# Mutating an antibody Fv against a Methylobacterium carrier domain-containing protein

The starting design was an antibody Fv set against a helix-and-loop patch of a carrier domain-containing protein from Methylobacterium. All structures and outcomes here were predicted by computation, and none was measured.

Target sequence: MTDDSALAALAPLFEEVFGEPVPLTPALTAEDVEGWDSTRMIELIVAVEARFGIKLTTREVDGLSSVGDLAAIIARKAPR

Starting design: VH: QVQLQESGPGLVKPSQTLSLTCSFSGFSSSSGIRMAGWIRQPSGKGLEWLAYISLSDEKRYNPSLKSRLTISKDTSKNQVSLKITSVTAADTAVYFCARESNIGFDYWGQGTLVTVSS VL: DIQMTQSTSSLSASVGDRVTITCRASQRIDKDLAWYQQKPGKAVKLLIYYADLLQSGVPSRFSGSGSGTDYTLTISSLQQEDFATYFCQQGEELPYTFGQGTKLEIK

Co-folded model of the target and the binder:
Amino acid sequence: MTDDSALAALAPLFEEVFGEPVPLTPALTAEDVEGWDSTRMIELIVAVEARFGIKLTTREVDGLSSVGDLAAIIARKAPR
Amino acid sequence: QVQLQESGPGLVKPSQTLSLTCSFSGFSSSSGIRMAGWIRQPSGKGLEWLAYISLSDEKRYNPSLKSRLTISKDTSKNQVSLKITSVTAADTAVYFCARESNIGFDYWGQGTLVTVSS
Amino acid sequence: DIQMTQSTSSLSASVGDRVTITCRASQRIDKDLAWYQQKPGKAVKLLIYYADLLQSGVPSRFSGSGSGTDYTLTISSLQQEDFATYFCQQGEELPYTFGQGTKLEIK
Repeated sequence: MTDDSALAALAPLFEEVFGEPVPLTPALTAEDVEGWDSTRMIELIVAVEARFGIKLTTREVDGLSSVGDLAAIIARKAPR
Repeated sequence: QVQLQESGPGLVKPSQTLSLTCSFSGFSSSSGIRMAGWIRQPSGKGLEWLAYISLSDEKRYNPSLKSRLTISKDTSKNQVSLKITSVTAADTAVYFCARESNIGFDYWGQGTLVTVSS
Repeated sequence: DIQMTQSTSSLSASVGDRVTITCRASQRIDKDLAWYQQKPGKAVKLLIYYADLLQSGVPSRFSGSGSGTDYTLTISSLQQEDFATYFCQQGEELPYTFGQGTKLEIK
């Protein structure tokens, strides 16, 4: 799948985790989203892994700097 | 241009503490120090990962050396430091600092040789 | 710990040759495998990430492949500047570990 389609598929997961819609851009960071702490990050990663049937590695989790990074990981690891 | 530069003592006696500093330059203010780590290479041998600081400021250490390692960063100086206590000849190596991202170590310094000798 | 093995420590080759360097992990690493190039006096360079993706600015003659435990780096037509030492590295779990390196030398 493309980075753009991965980004679009992330929107409902962010809404589920944060309890409200979060407008997503590739440049969006945890500093841009109120309440995005380590607990919400863990919840988001678990949701992504479940939704896409993938497993993120230690390098991928520790190195996430933006929503664009997450979309790129999904795009390269999720076959559909 | 992004540049990393290691600074170290060159020569350290056994049982002393080895202190290393990595200075970062050429990063934009938005990309500053993000995630940085240390890797070493004994002469003619492979690379050994030592430690890094993650984007969430968690410190990660190689378990085989964890009791002897301390990593820290000073974002006001764009520096990351590593200390290795109780050194022996086995700690003689070229020490590299590197920036890590979710894809790998994408920028490296040129390395600094540290020799542990009586 | 995940051990990374590069069974060949040194290869001799000529400009224009196709070269393949192998790397084996002691357990599955889910393609979180990077390849690096090391030359004396120069900064180490990331070539390939996620086993088969080319880093920005790296010539297309470099390619990677593999899954599970077995990975390869291929240089399709060797150039003078490609004589260097090549390392694989896994990022699946800590501690991060590297292969011992494969030195590519002029025949």

Binder residues carry H: or L: for the heavy or light chain, and target residues have no prefix. Numbering is sequential along each chain rather than by an antibody scheme.

Arg59 sat between the two chains, forming salt bridges with H:Glu100 and L:Asp32 and resting against L:Tyr96. Asp62 paired with H:Arg60 and hydrogen-bonded to H:Tyr52. Around them, the heavy chain reached Ser65, while the light chain covered Thr57, Thr58, Arg76 and Lys77.

## Step 1: H:R60S/H:N102E

H:Arg60 in CDR-H2 had bridged to Asp62, and H:Asn102 in CDR-H3 had lain against Glu60 and Gly63. Predicted affinity fell sharply with both replaced, and the variant could not be placed reliably on the target. Losing the salt bridge was a plausible cause, though this step could not separate the mutations.

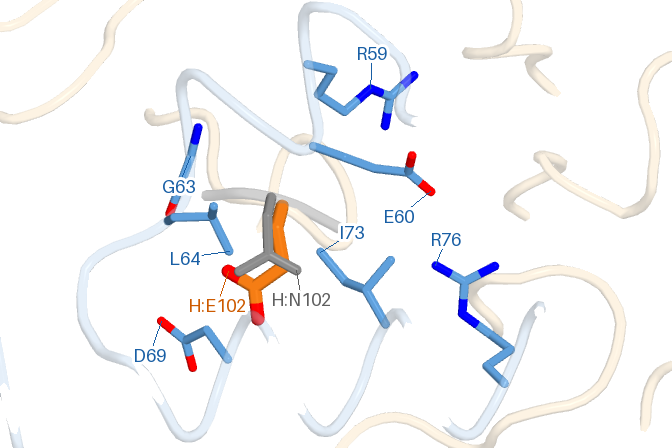
H:N102E near Glu60, Gly63 and Asp69, with the old side chain gray, the new one orange and target residues blue. In every panel, a dashed line is a polar contact in that particular model; the text counts only contacts that most of the models share.

## Step 2: H:R34K/H:N102E

The same replacement of H:Asn102 came with a change to H:Arg34, which had hydrogen-bonded to Ser65 from CDR-H1. The pair ranked better and became the parent sequence. H:Lys34 formed a salt bridge with Asp69, while H:Glu102 touched Ile73 and made backbone hydrogen bonds to Arg59 and Arg76. The glutamate also lay near Asp69, a repulsion the lysine may have offset.

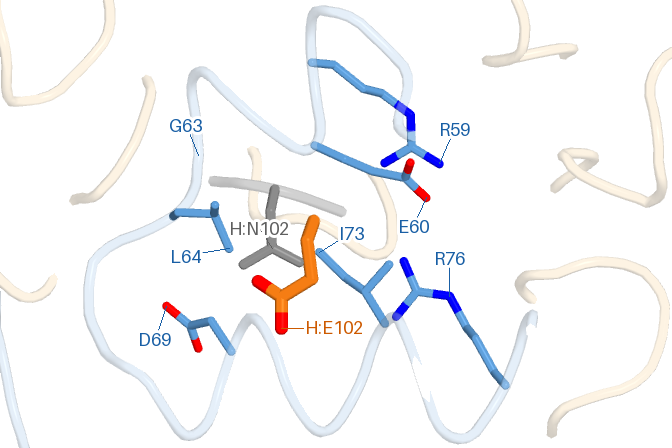
H:N102E with Arg59, Asp69, Ile73 and Arg76.

## Step 3: L:D32E

In CDR-L1, L:Asp32 had paired with Arg59 while sitting close to the like-charged Glu60. Predicted affinity rose, and the mutation was kept. Glutamate retained both neighbors, and its extra methylene probably supplied the reach for a new salt bridge to Lys77 and contact with Thr57.

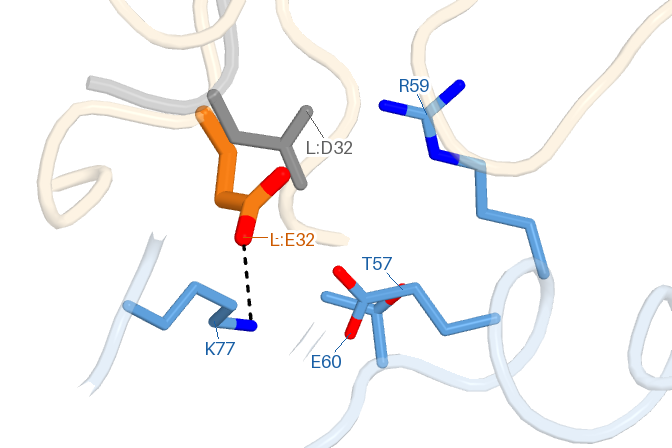
L:D32E among Thr57, Arg59, Glu60 and Lys77.

## Step 4: H:E102D/L:Y49L

H:Glu102 had contacted Arg59, Ile73 and Arg76, and the framework residue L:Tyr49 had leaned on Arg76. This variant ranked far worse. The aspartate kept only the backbone hydrogen bond to Arg59, and the leucine found no lasting partner. Shortening both side chains seemingly loosened the hold around Arg76, and some packing on Asp62 and Thr57 went too.

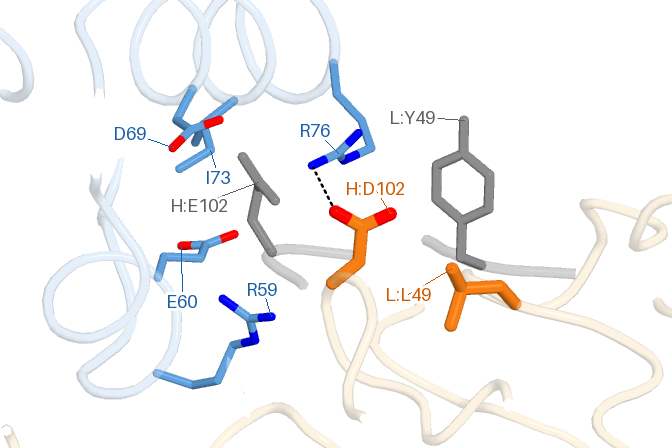
H:E102D/L:Y49L with Arg59, Ile73 and Arg76.

## Step 5: L:Y50Q

The ring of L:Tyr50 in CDR-L2 had lain against Arg76 and Lys77. With glutamine there, predicted affinity decreased. The new side chain touched and hydrogen-bonded to Arg76 but missed Lys77, suggesting that a broad aromatic face suited these long basic side chains better.

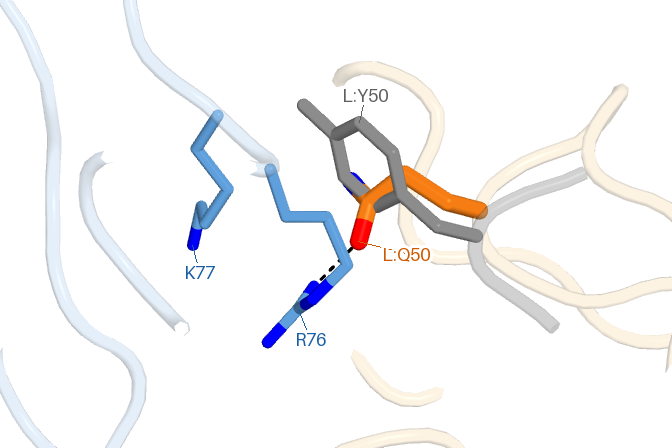
L:Y50Q beside Arg76 and Lys77.

## Step 6: H:I103L

H:Ile103 in CDR-H3 had only grazed Arg59 and Arg76. The ranking hardly moved, and the parent sequence stayed. Leucine just brushed Arg59, so the branching of this side chain probably mattered little.

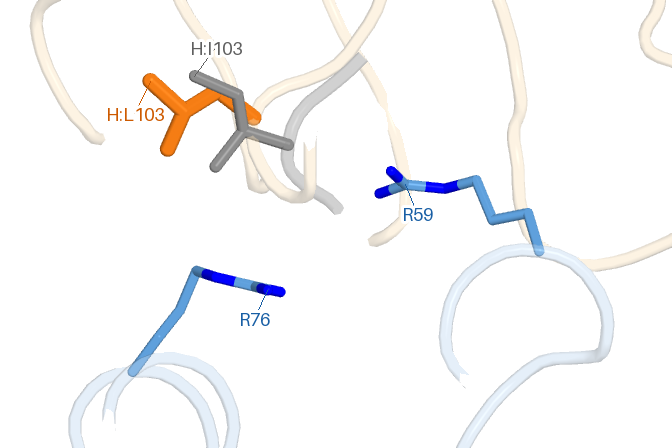
H:I103L near Arg59 and Arg76.

## Step 7: H:L55Y

H:Leu55 in CDR-H2 had made glancing contact with Ser65. Predicted affinity was essentially unchanged, and leucine remained. Tyrosine never settled on the target, so little was apparently lost or gained.

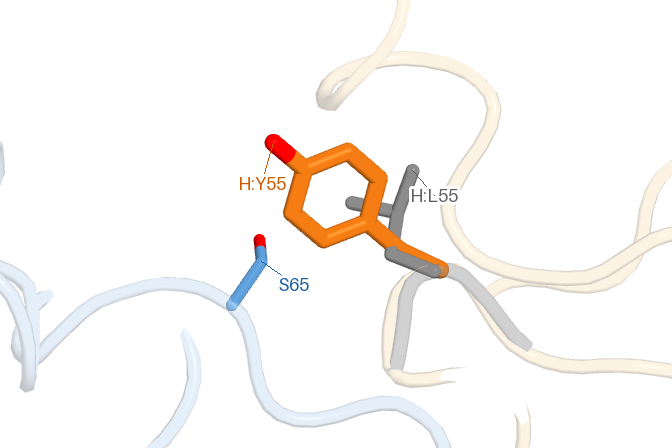
H:L55Y beside Ser65.

## Step 8: H:R60A

H:Arg60 had touched Thr58 as well as pairing with Asp62. Cutting it back to alanine made the design rank worse. Alanine reached neither residue and other contacts held, which supported a role for a long, positive side chain here.

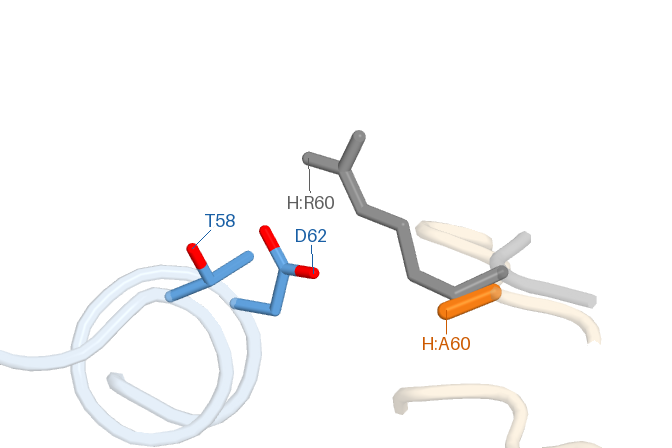
H:R60A with Thr58 and Asp62.

## Step 9: L:Y50K/L:E92R

L:Tyr50 had covered Arg76 and Lys77, while L:Glu92 in CDR-L3 had skimmed Thr57. Predicted affinity fell. L:Lys50 bridged to Glu60 instead, L:Arg92 only brushed Lys55 and Thr57, and H:Lys34 lost its bridge to Asp69. Removing the ring may again have hurt, as may adding positive charge near basic target residues.

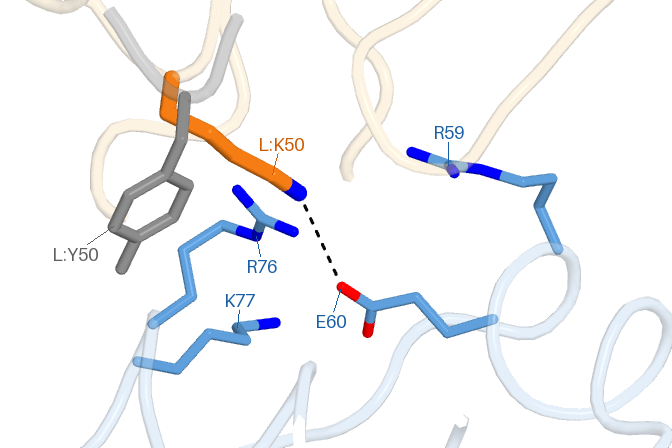
L:Y50K among Arg59, Glu60, Arg76 and Lys77.

## Step 10: L:Y96L

L:Tyr96 in CDR-L3 had rested against Arg59. Predicted affinity increased, and leucine entered the parent sequence. It still touched Arg59, which gained packing from H:Glu100 but lost its salt bridge to L:Glu32. The smaller side chain perhaps let the arginine settle toward the heavy chain, though the contacts did not clearly explain the gain.

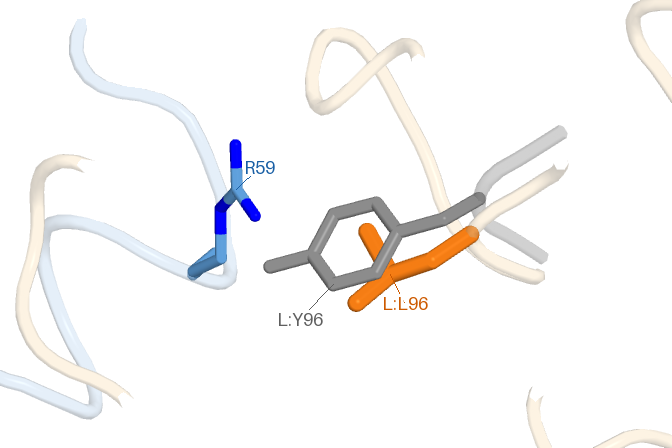
L:Y96L beside Arg59.

## Step 11: H:R60K/H:E102D

H:Arg60 had paired with Asp62, and H:Glu102 had touched Ile73 close to Asp69. The variant ranked about level and was not adopted. Lysine preserved the Asp62 bridge, consistent with charge being the main need at that position. Aspartate kept Ile73 and gained a salt bridge and a backbone hydrogen bond to Arg76, so a mutation from the poorly ranked pair of step 4 was tolerable in this setting.

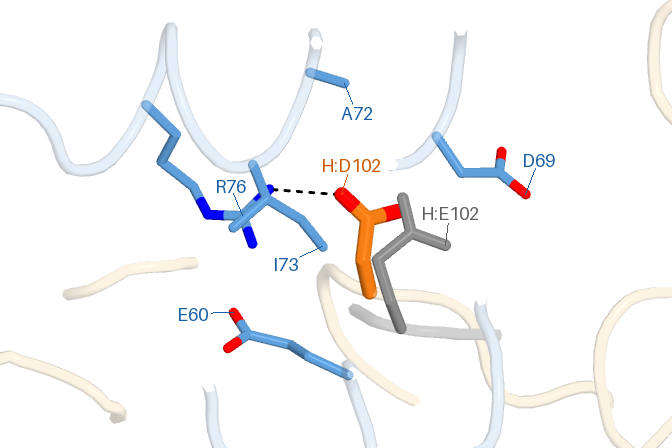
H:E102D with Asp69, Ile73 and Arg76.

## Step 12: H:M35Y

H:Met35 in CDR-H1 had lain over Asp62 and Gly63. Tyrosine ranked worse, despite keeping both contacts, reaching Arg59 and hydrogen-bonding to the backbone of Arg59 and Gly63. H:Ser54 lost touch with Asp62, so the rigid ring may have crowded the site, but the contacts alone did not account for the drop.

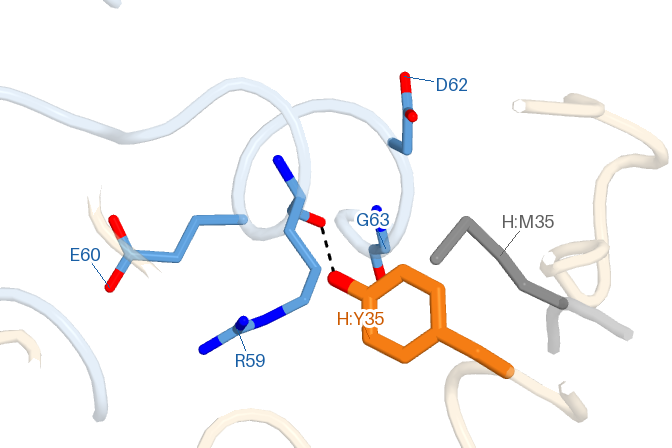
H:M35Y against Arg59, Asp62 and Gly63.

## Step 13: H:E58T/H:E100L

H:Glu58 had touched Asp62, and H:Glu100 had both packed and paired with Arg59. Predicted affinity held roughly steady, and neither mutation was kept. Threonine scarcely reached Asp62, while leucine still lay against Arg59. New backbone hydrogen bonds from H:Ser101 and H:Glu102 to Arg59, or removal of an acid beside Asp62, may have compensated for the missing salt bridge.

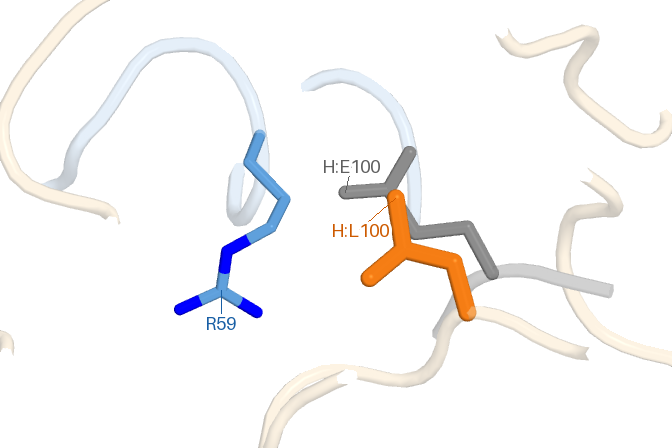
H:E100L beside Arg59.

## Step 14: L:L94F

L:Leu94 in CDR-L3 had sat against Thr58. Predicted affinity decreased with phenylalanine, although the ring touched both Thr58 and Arg59. No lost contact explained this; extra bulk beside Arg59 was one possibility.

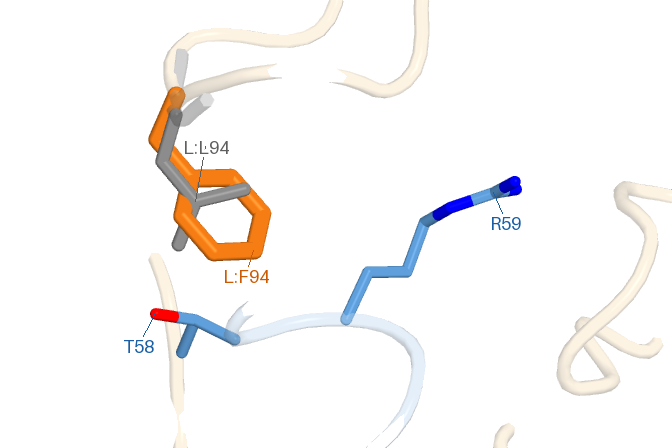
L:L94F with Thr58 and Arg59.

## Step 15: H:S101E

H:Ser101 in CDR-H3 had been in marginal contact with Arg59. The design ranked much as before, so serine stayed. Glutamate made no persistent contact and presumably left its charge in solvent.

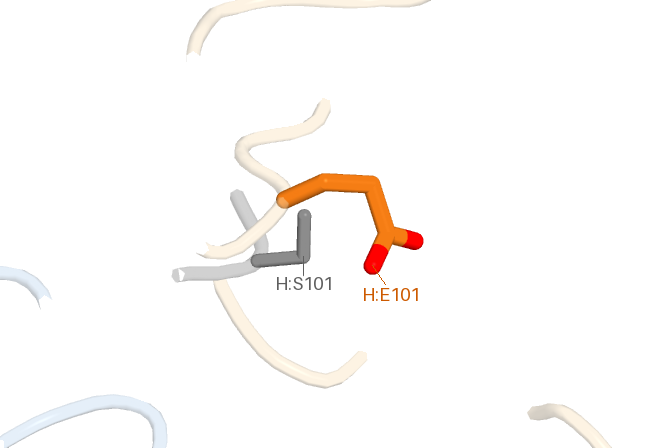
H:S101E, with no target residue close enough to draw.

## Step 16: H:G104D

H:Gly104, further along that loop, had lightly touched Arg59. Predicted affinity fell steeply, and no dependable binding arrangement emerged. An acid near an arginine can look attractive, but this position probably needed the small size or backbone freedom of glycine.

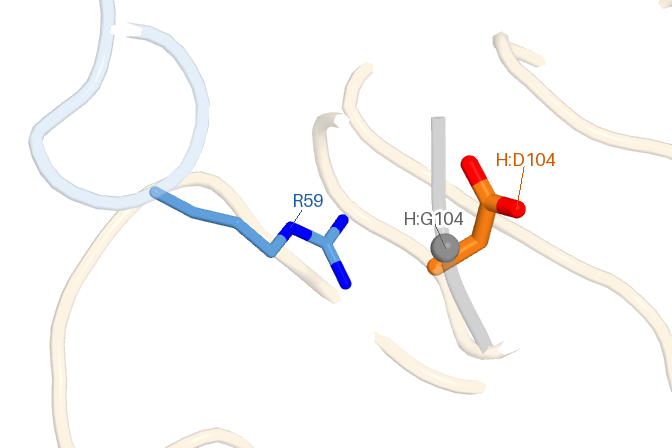
H:G104D laid onto the earlier design's pose, beside Arg59.

## Step 17: H:M35I/H:L55H

H:Met35 had covered Asp62 and Gly63, while H:Leu55 had hardly reached Ser65. Predicted affinity rose, and both mutations were carried forward. Isoleucine lay against Arg59 and Gly63. Histidine spread across Gly63, Leu64 and Ser65 and hydrogen-bonded to the Leu64 backbone, while H:Lys34 gained packing on Gly63 and Asp69. A closer fit where the helix gave way to a loop was the likely benefit, though neither mutation could be credited alone.

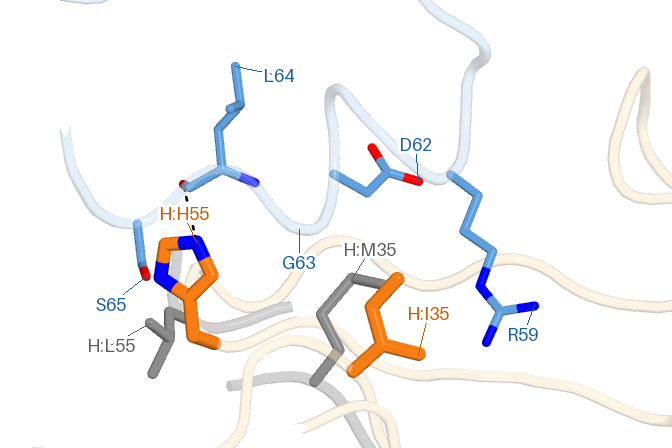
H:M35I/H:L55H with Arg59, Gly63, Leu64 and Ser65.

## Step 18: H:E100W

H:Glu100 had held a salt bridge to Arg59. The tryptophan variant ranked worse. Its ring lay on Arg59, but H:Lys34 and H:His55 lost contact with Gly63. Since leucine had been tolerated here within the pair of step 13, bulk seemed a likelier cause than loss of charge alone.

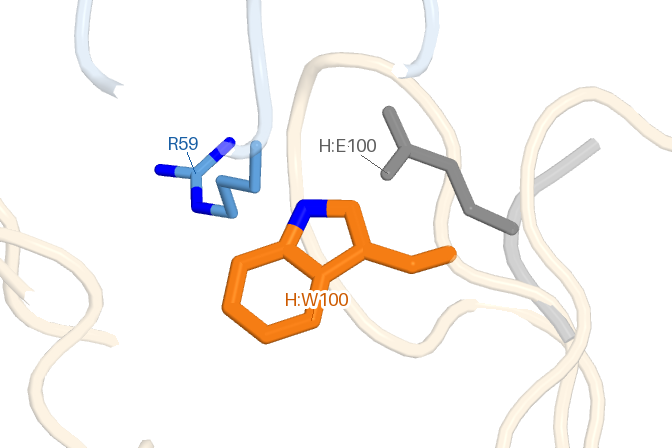
H:E100W beside Arg59.

## The final design and what the predictions favored

The best design came from step 17 and carried H:R34K/H:M35I/H:L55H/H:N102E/L:D32E/L:Y96L. It ranked far better than the start, with a confidently predicted interface.

Final design: VH: QVQLQESGPGLVKPSQTLSLTCSFSGFSSSSGIKIAGWIRQPSGKGLEWLAYISHSDEKRYNPSLKSRLTISKDTSKNQVSLKITSVTAADTAVYFCARESEIGFDYWGQGTLVTVSS VL: DIQMTQSTSSLSASVGDRVTITCRASQRIDKELAWYQQKPGKAVKLLIYYADLLQSGVPSRFSGSGSGTDYTLTISSLQQEDFATYFCQQGEELPLTFGQGTKLEIK

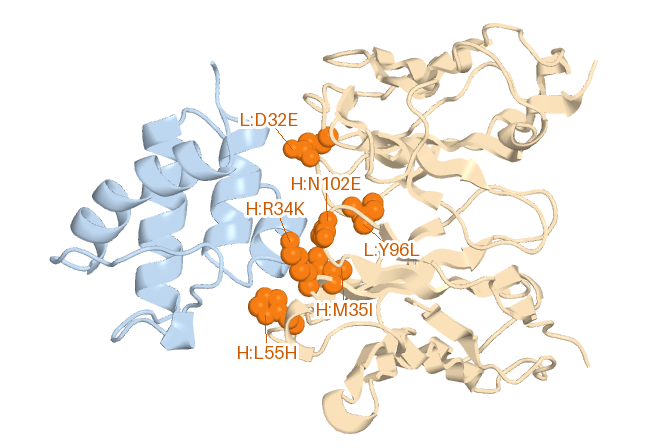
The final complex, with the target pale blue, the binder pale orange and side chains differing from the start as orange spheres.

The predictions favored an interface centered on Arg59 and Asp62. Arg59 was held by a salt bridge from H:Glu100, a backbone hydrogen bond from H:Gly104, and packing from H:Ile35, H:Tyr52 and H:Phe105. Asp62 was best served by a positive side chain at H:60, alongside the hydrogen bond from H:Tyr52.

At the edges, they favored the aromatic L:Tyr50 across Arg76 and Lys77, the longer acid L:Glu32 reaching Lys77, and the aliphatic L:Leu94 on Thr58. H:Lys34 opposite Asp69 and H:His55 along the Leu64 backbone were each favored as part of a pair.

They disfavored removing the charge at H:60, the ring at L:50 or the glycine at H:104. Near Arg59, smaller side chains ranked above aromatics at H:35, H:100, L:94 and L:96, so rings at those positions were best avoided even when they added contacts.